Replacements at the interface of an antibody Fv with a ribbon-helix-helix antitoxin

A valine near the end of a helix, touched by aromatic side chains from both antibody chains, marked the site examined here. The target was a ribbon-helix-helix domain protein from Oscillospiraceae, the antitoxin component of a toxin-antitoxin system. All structures and outcomes were computed by structure prediction, and no binding was measured.

Target sequence: MNNPVTTREWIGRRRLRASVDRTLGVKVPKAVFDEAEAYARRKMAFQNEVLGLDRGDEYLKLLIPDVIREMALAARYDGRRATA

Starting Fv: VH: DVQLQESGPSLVKPSQTLSLTCSVTGDSVSSDYWSWIRKFPGNRLEYMGYVTSRGRTYYNPSLKSRISITRDTSKNQYYLDLNSVTTEDTATYYCANNRFPYWGQGTLVTVSA VL: DIVLTQSPATLSVTPGNSVSLSCRASQSVFDMLHWYQQKSHESPRLLIKYASTRESGIPSRFRGRGRGTRFRLSINSVETEDFGMYFCQQVHDVPFTFGGGTKLEIK

Co-folded model of the target and the binder:
């Protein structure tokens, strides 16, 4: 049995990933998506708790693309600094 | 409709504890997230902290453990205690919720010898 | 702490004209930014939540825009009741910090 992900979780994450790819207009590498999803879920859970919200996958469809854009911007900045 | 009202002393001496009460009507203190915010002379707002529906708290590190936020669900109230005040703690104090846009009217607390 | 810088500090306007207020965050707060109005001797009034969502009862002349680090509040055709202080607040991370405010005053 695969310990990291249940069948139901895998289906939900696949749909979320497809939505993110559609929004960004590119097929996001798995490692990039996984990192962005983990950050977004942590942040969403914190905000749900402290602001009394009940956000779920519909919000993640909006937040994850933004997280990926911020990750890409940071990588380009770090790359410019490394080569300069 | 939800209403919040601050109460407590308007004058506190340095080194004492500032203690304020927020009375909540139209909602249960145990069903929402409740904050204290203060506004200094000169229009600077500071987020002080909150208590959650489960009774967990957050305190702004800027207050250096001088702050305590508690609640009494039977009275439908929550409280601010700010220890060891100085004149720099003179401000208008507001209670508010973080989920809905409810604020009390504010209460001016002056810290003066 | 996330710093919010509001500009301008004071904005003078004739009623009927339109204005735009700015709020800049020291790091990305995504869409987690609120706008408030505060008139003299009143508590803050929530106008816009989560960057662009107008709170119930707020006139349509108030509009919020922005994401990330740069946010604007627009007021189309300013009315006399609109004069007062305007604050932004980020709710991305604790402490939920406020900007220094913009005073909107009659020209």
């Amino acid at each position: 049995m695969n310990n990291p992900v249940t069948t139901r979780e895998w289906i939900g994450r696949r749909r979320l990933r497809a939505s993110v790819d559609r929004t960004l207009g590119v097929k996001v590498p798995k490692a990039v998506f996984d990192e962005a999803e983990a950050y977004a879920r942590r942040k969403m859970a914190f905000q749900n708790e402290v602001l009394g919200l009940d956000r779920g996958d519909e919000y993640l469809k909006l937040l994850i693309p933004d997280v990926i854009r911020e990750m890409a911007l940071a990588a380009r900045y770090d790359g410019r600094r490394a080569t300069a | 409709d939800v209403q919040l009202q601050e109460s407590g002393p308007s004058l506190v001496k340095p080194s004492q504890t500032l203690s304020l009460t927020c009375s909540v009507t139209g909602d249960s203190v145990s069903s929402d997230y409740w904050s204290w915010i203060r506004k200094f002379p000169g229009n600077r707002l500071e987020y002080m902290g909150y208590v959650t529906s489960r009774g967990r708290t957050y305190y702004n590190p800027s207050l250096k453990s001088r702050i305590s936020i508690t609640r009494d669900t039977s009275k439908n109230q929550y409280y601010l205690d700010l220890n060891s005040v100085t004149t720099e703690d003179t401000a208008t104090y507001y209670c508010a919720n973080n989920r809905f846009p409810y604020w009390g009217q504010g209460t001016l607390v002056t810290v003066s010898a | 702490d996330i710093v919010l810088t509001q500009s301008p500090a004071t904005l003078s306007v004739t009623p009927g004209n339109s204005v735009s207020l700015s709020c800049r965050a020291s790091q990305s707060v995504f869409d987690m930014l609120h706008w408030y109005q505060q008139k003299s001797h009143e508590s803050p009034r929530l106008l816009i939540k989560y960057a662009s969502t107008r709170e119930s009862g707020i006139p349509s002349r108030f509009r919020g825009r922005g994401r990330g680090t740069r946010f604007r509040l627009s007021i189309n055709s300013v009315e006399t009741e609109d004069f007062g202080m305007y604050f932004c607040q980020q709710v991305h991370d604790v402490p939920f910090t406020f900007g220094g405010g913009t005073k909107l005053e009659i020209k």

Numbering runs sequentially along each chain rather than by an antibody scheme. Antibody residues carry the prefix VH or VL, and all others belong to the target. In the starting model, the valine, V50, lay against VH Y50 and VL F96, and its helix led into a loop containing G52, L53 and R55. VL also reached a second helical stretch running through Y59, L63, D66 and V67. Each variant was built on the baseline, meaning the best design up to that point, and compared with it.

1. With VH R99M + VL S28Y + VL H92I, the modelled interface deteriorated sharply. In the baseline, VH R99 in CDR-H3 had hydrogen-bonded to the G52 backbone, VL H92 in CDR-L3 had lain against K43 and formed a backbone hydrogen bond with Q47, and VL S28 in CDR-L1 had grazed E70. The variant could not be placed reliably on the target, so the damage could not be traced to one replacement.

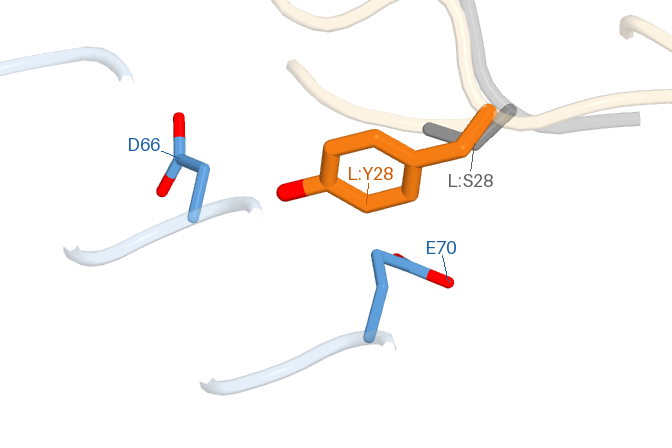
VL S28Y near D66 and E70, overlaid on the baseline pose, with the old side chain gray, the new one orange and target residues blue, as in all close-ups. In every panel, a dashed line is a polar contact in that particular model; a bond that most other predictions lack is treated as absent in the text.

2. VH T52I improved the modelled interface. The CDR-H2 threonine had made no consistent contact, whereas isoleucine rested against E49. Glutamate has a nonpolar stem beneath its charged tip, and the longer hydrophobic side chain probably covered part of it. This variant became the baseline.

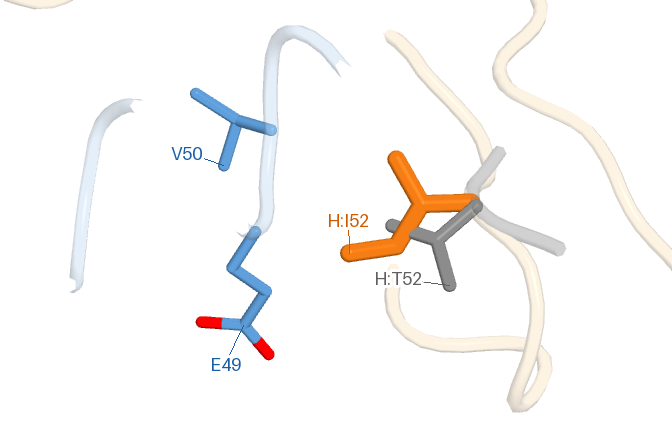
VH T52I with target E49 and V50.

3. VH R99K left the modelled interface essentially unchanged. In this baseline the arginine only brushed L51 and G52, while lysine settled against G52. Both are long and positively charged, and they appeared interchangeable beside this loop. The baseline kept arginine.

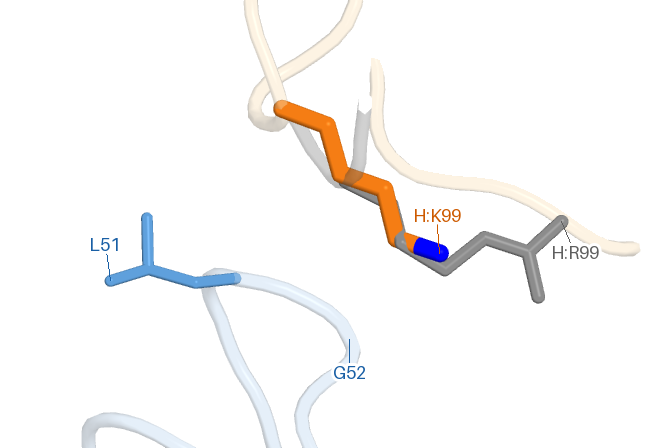
VH R99K with target L51 and G52.

4. On introducing VL M32E, the modelled interface deteriorated. The CDR-L1 methionine had rested on Q47; glutamate hydrogen-bonded to Q47 and Y59 and formed a salt bridge with K43. Meanwhile VL D93 lost its own bridge to K43, suggesting that two acids competed for one lysine. Gains elsewhere, including VL Y50 against R55 and a hydrogen bond from VH R99 to the G52 backbone, did not rescue the variant.

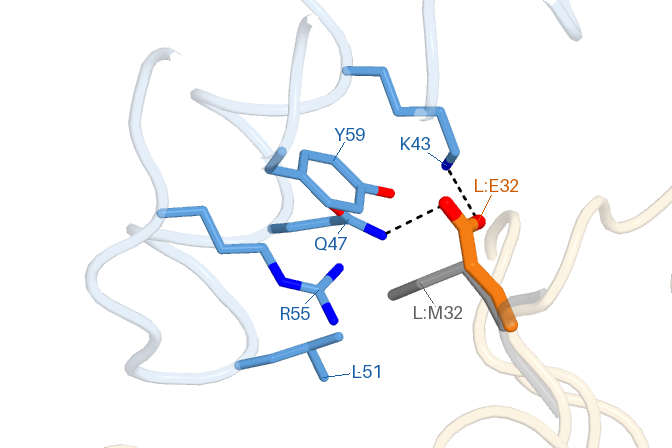
VL M32E with target K43, Q47, L51, R55 and Y59.

5. VH I52L + VL S28R + VL V94Y caused the modelled interface to deteriorate. Each new side chain kept its predecessor's partner: VH L52 lay on E49, VL R28 on E70 and VL Y94, in CDR-L3, on F46. The arginine formed no salt bridge despite its acidic neighbour, and framework residue VL R67 gained a hydrogen bond to the L62 backbone. These contacts did not account for the decline.

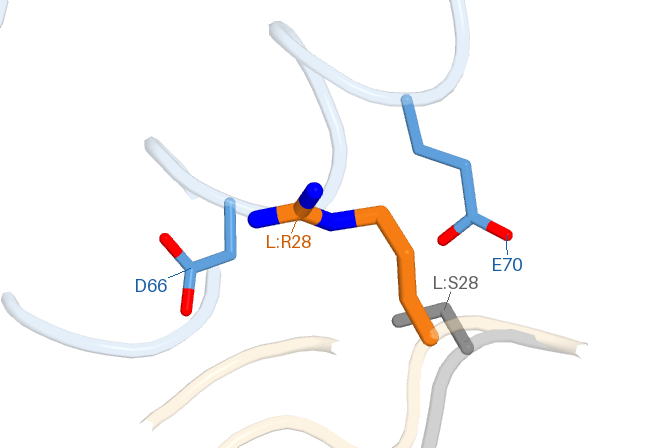
VL S28R with target D66 and E70.

6. With VH R99L, the modelled interface deteriorated. Leucine only skimmed L51, G52 and L53, adding little to the light contact made by arginine. Since lysine had been tolerated, the position seemed to prefer a long, basic side chain, which can offer hydrogen bonds to exposed backbone carbonyls as leucine cannot.

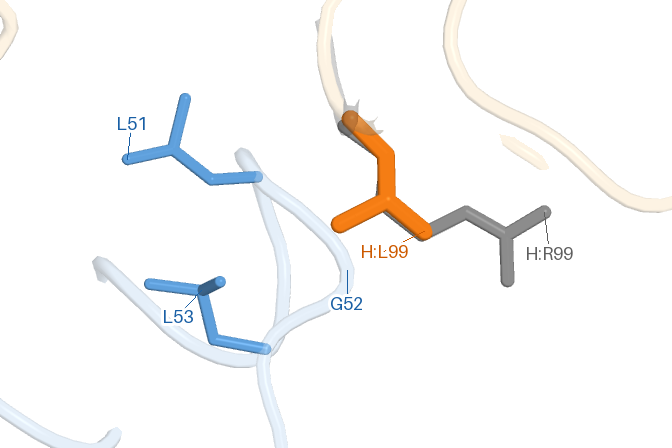
VH R99L with target L51, G52 and L53.

7. VH Y50H + VL F96M made the modelled interface deteriorate severely. VH Y50 in CDR-H2 had covered V50, and VL F96 in CDR-L3 had contacted F46, V50 and L51. No dependable binding mode was predicted afterwards. A smaller, more polar ring and a flexible thioether probably enclosed this hydrophobic patch less well, although their effects could not be separated.

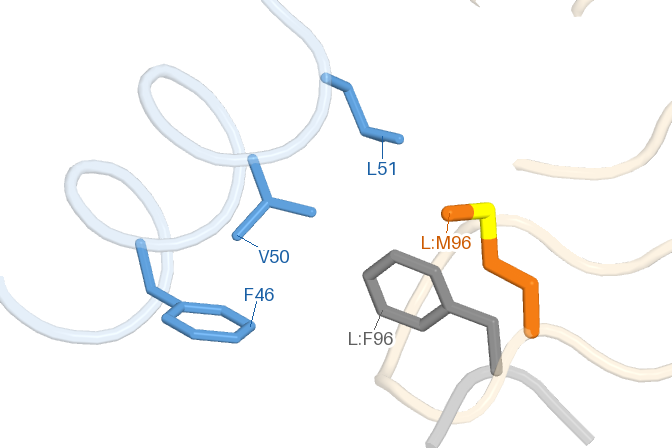
VL F96M with target F46, V50 and L51.

8. For VH I52V + VH R56Y + VL S28F, the modelled interface deteriorated. The shorter valine barely reached E49 and V50, and tyrosine exchanged the salt bridge between VH R56 of CDR-H2 and E49 for a glancing contact. VL F28 extended over D66 as well as E70, but an aromatic ring offers little to two carboxylates. A looser hold on E49 was one plausible cause.

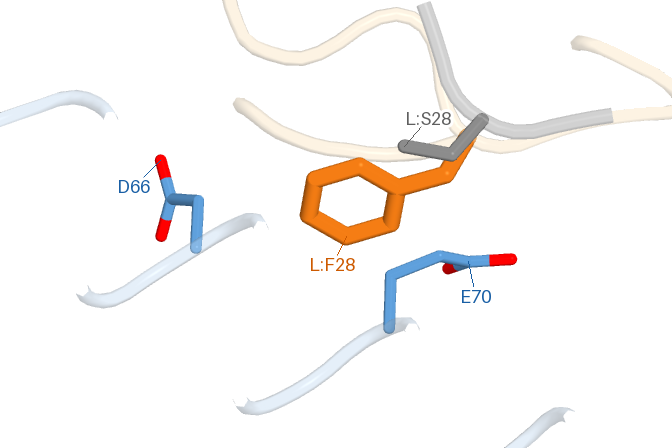
VL S28F with target D66 and E70.

9. VL M32V + VL V91F brought a large deterioration in the modelled interface. Where methionine had lain against Q47, valine made only marginal contact with Q47, L51 and Y59. Phenylalanine in CDR-L3 met L51, as VL V91 had done, and found no further partner. Lost reach at one position or excess bulk at the other may have spoiled the fit.

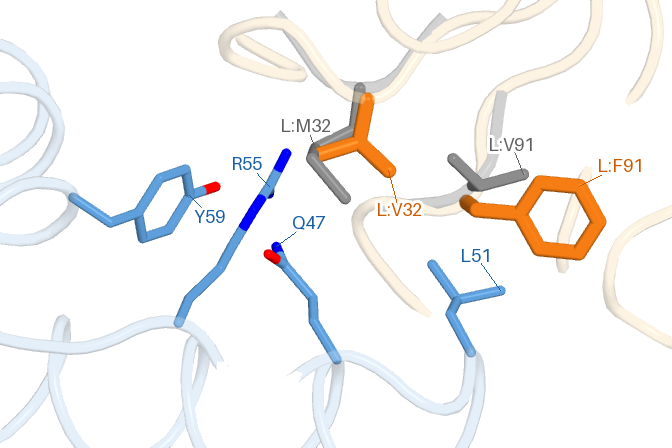
VL M32V + VL V91F with target Q47, L51, R55 and Y59.

10. With VH R99K + VL M32E + VL H92W, the modelled interface improved. Tryptophan spread across Y39, K43 and L63, where histidine had covered only K43, and the backbone hydrogen bond moved from Q47 to K43. VL E32 again hydrogen-bonded to Q47 and Y59, but now paired with R55, leaving K43 to VL D93. VH K99 lay against G52. Alone, the lysine had been neutral and the glutamate unfavorable, which pointed to the broad indole ring, either directly or through its effect on VL E32. Tryptophan was not tested singly, and all three replacements entered the baseline.

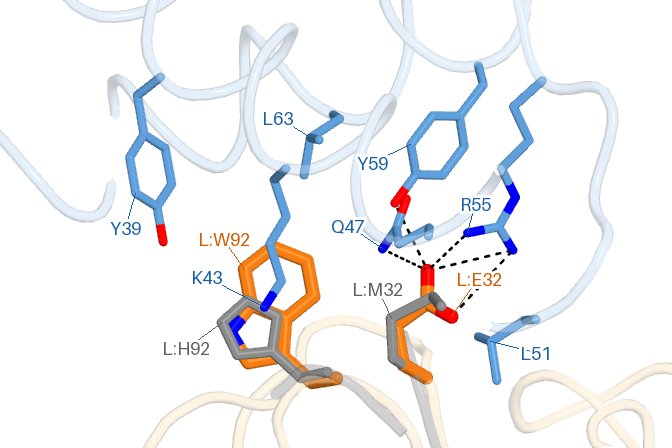
VL H92W + VL M32E with target Y39, K43, Q47, L51, R55, Y59 and L63.

11. VH I52W + VH R56S led the modelled interface to deteriorate greatly. Isoleucine had fitted against both E49 and V50, yet the larger tryptophan scarcely touched E49, suggesting that its ring could not occupy the same space. Serine gave up the salt bridge to E49 without finding another partner. Nearby, VH Y33 lost contact with G52 and gained a hydrogen bond to the E49 backbone.

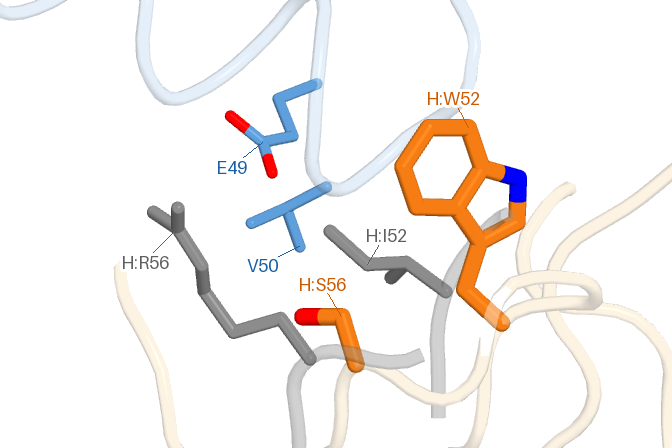
VH I52W + VH R56S with target E49 and V50.

12. After VH N98R, the modelled interface deteriorated drastically. The CDR-H3 asparagine had hydrogen-bonded to the V50 backbone, and with arginine the prediction settled on no reliable arrangement. A compact amide suits a close approach to the main chain, where the much longer, charged side chain probably had no room.

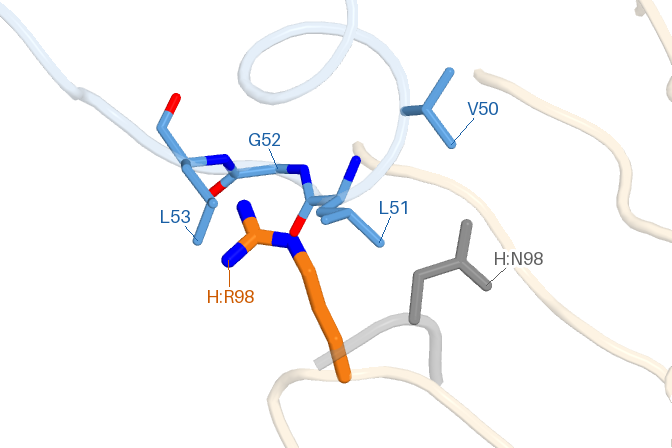
VH N98R overlaid on the baseline pose, with target V50, L51, G52 and L53.

13. With VL F30P + VL D93T + VL F96L, the modelled interface deteriorated steeply. VL F30 in CDR-L1 had spanned L63, D66, V67 and E70, VL D93 in CDR-L3 had paired with K43, and VL F96 had covered F46, V50 and L51. The variant's position on the target was uncertain. Removing two rings and a charge probably weakened several anchors at once, and proline may also have reshaped its loop.

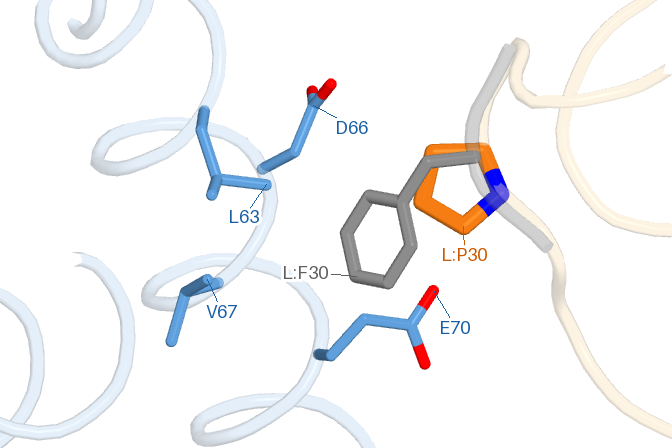
VL F30P overlaid on the baseline pose, with target L63, D66, V67 and E70.

14. VH Y33S + VL D31S improved the modelled interface. The CDR-H1 tyrosine had lain over E49, L51 and G52, whereas serine hydrogen-bonded to the V50 backbone. A small hydroxyl may have let the helix end sit closer. Neither residue at VL position 31, in CDR-L1, held a steady contact, but an indirect effect of removing that charge could not be excluded. VL Y50 in CDR-L2 gained contact with R55, and VL E32 lost its bond to Q47. Both serines were carried forward.

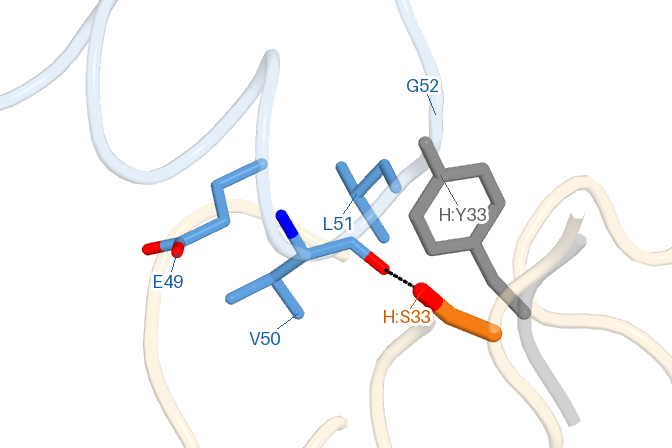
VH Y33S with target E49, V50, L51 and G52.

15. Under VH S33T + VL F30G + VL W92Y, the modelled interface deteriorated. Threonine preserved the hydrogen bond to the V50 backbone. Glycine, however, reduced the broad contact of VL F30 to a touch on D66, and tyrosine retained K43 and L63 but no longer reached Y39. VL Y50 also left R55. Reduced aromatic coverage of the helices was the likeliest explanation.

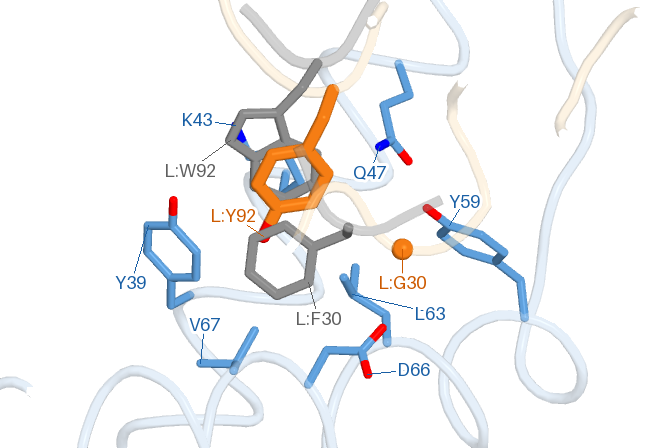
VL W92Y + VL F30G with target Y39, K43, Q47, Y59, L63, D66 and V67.

16. VH R54Y + VL E32M + VL D93N made no appreciable difference to the modelled interface. VH R54 in CDR-H2 had formed a salt bridge with E49, which tyrosine merely grazed. Methionine replaced the polar bonds to R55 and Y59 with packing against Q47 and R55, and asparagine held K43 by a hydrogen bond instead of a salt bridge. These charge pairs thus seemed replaceable, at least in combination. The baseline was retained.

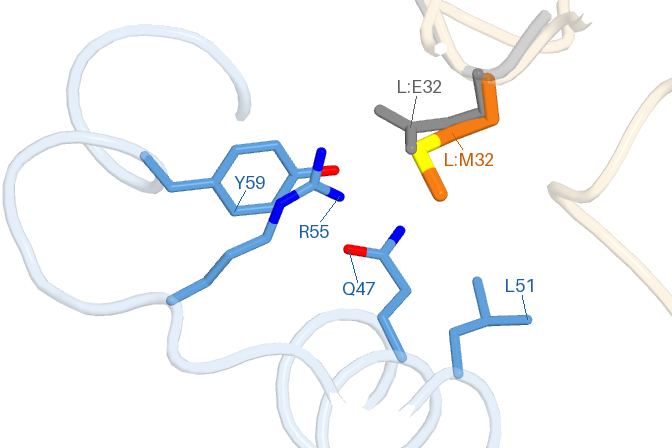
VL E32M with target Q47, L51, R55 and Y59.

17. With VH R56K, the modelled interface held about level. Lysine kept the positive charge but, unlike arginine, made no lasting contact with E49. VH R54 leaned further onto that glutamate and may have compensated. The baseline stood.

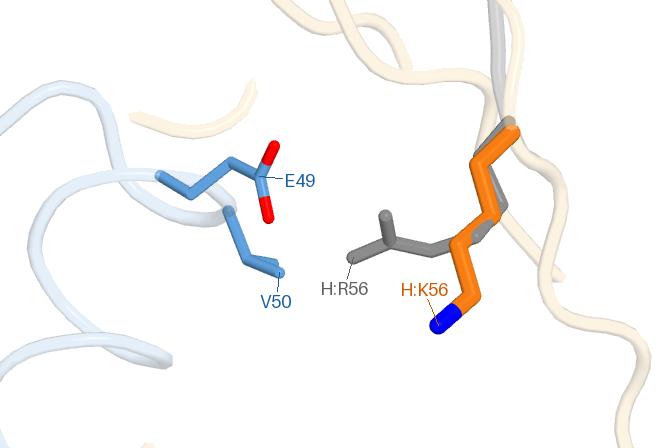
VH R56K with target E49 and V50.

18. VH R56A neither improved nor worsened the modelled interface to any clear degree, and was not adopted. Alanine lost the salt bridge, while VH R54 packed against E49 and VH S33 gained a hydrogen bond to its backbone. VH R56 therefore appeared dispensable here. This suggested that the declines in variants 8 and 11 owed more to their other replacements, although those baselines had differed.

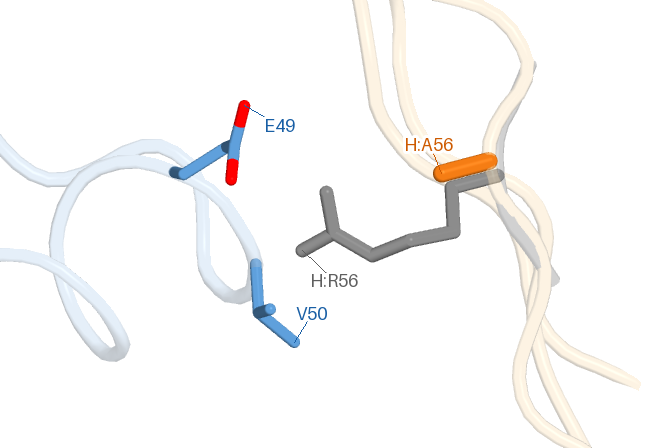
VH R56A with target E49 and V50.

The best design was variant 14, carrying VH Y33S + VH T52I + VH R99K + VL D31S + VL M32E + VL H92W. Its interface was predicted with confidence and was greatly improved over the starting model.

Final Fv: VH: DVQLQESGPSLVKPSQTLSLTCSVTGDSVSSDSWSWIRKFPGNRLEYMGYVISRGRTYYNPSLKSRISITRDTSKNQYYLDLNSVTTEDTATYYCANNKFPYWGQGTLVTVSA VL: DIVLTQSPATLSVTPGNSVSLSCRASQSVFSELHWYQQKSHESPRLLIKYASTRESGIPSRFRGRGRGTRFRLSINSVETEDFGMYFCQQVWDVPFTFGGGTKLEIK

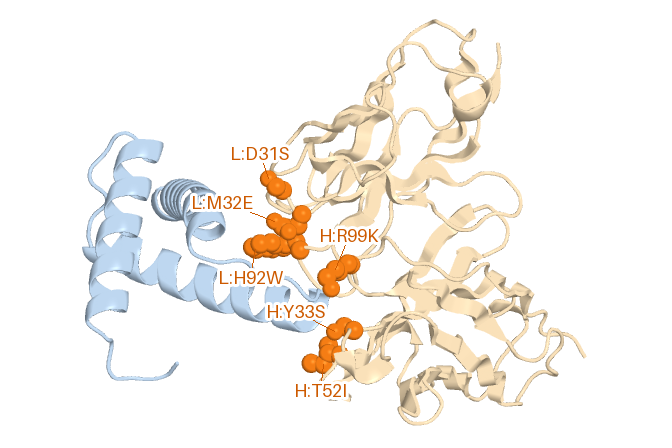
The final complex, with the target pale blue, the Fv pale orange and side chains that differ from the start shown as orange spheres.

The predictions favored a binder that enclosed the hydrophobic F46, V50 and L51 patch while satisfying the backbone at the helix end. Aromatic rings at VH Y50 and VL F96 provided the cover, with compact VL V91 beside L51 and a medium-sized aliphatic residue, VH I52, against E49 and V50. Small polar side chains at VH S33 and VH N98 bonded to the V50 backbone, and lysine or arginine at VH position 99 suited G52. Further along the site, the models preferred broad rings, with VL W92 over Y39, K43 and L63 and VL F30 across L63, D66, V67 and E70.

Salt bridges appeared less decisive. The final design paired VH R54 and VH R56 with E49, VL E32 with R55 and VL D93 with K43, yet each bridge was absent from a variant that fared about as well. The predictions argued most directly against arginine at VH position 98, leucine at VH position 99 and a second acid competing for K43. Combined replacements also cautioned against shrinking the aromatic anchors or adding bulk at VH position 52, VL position 28 or VL position 91.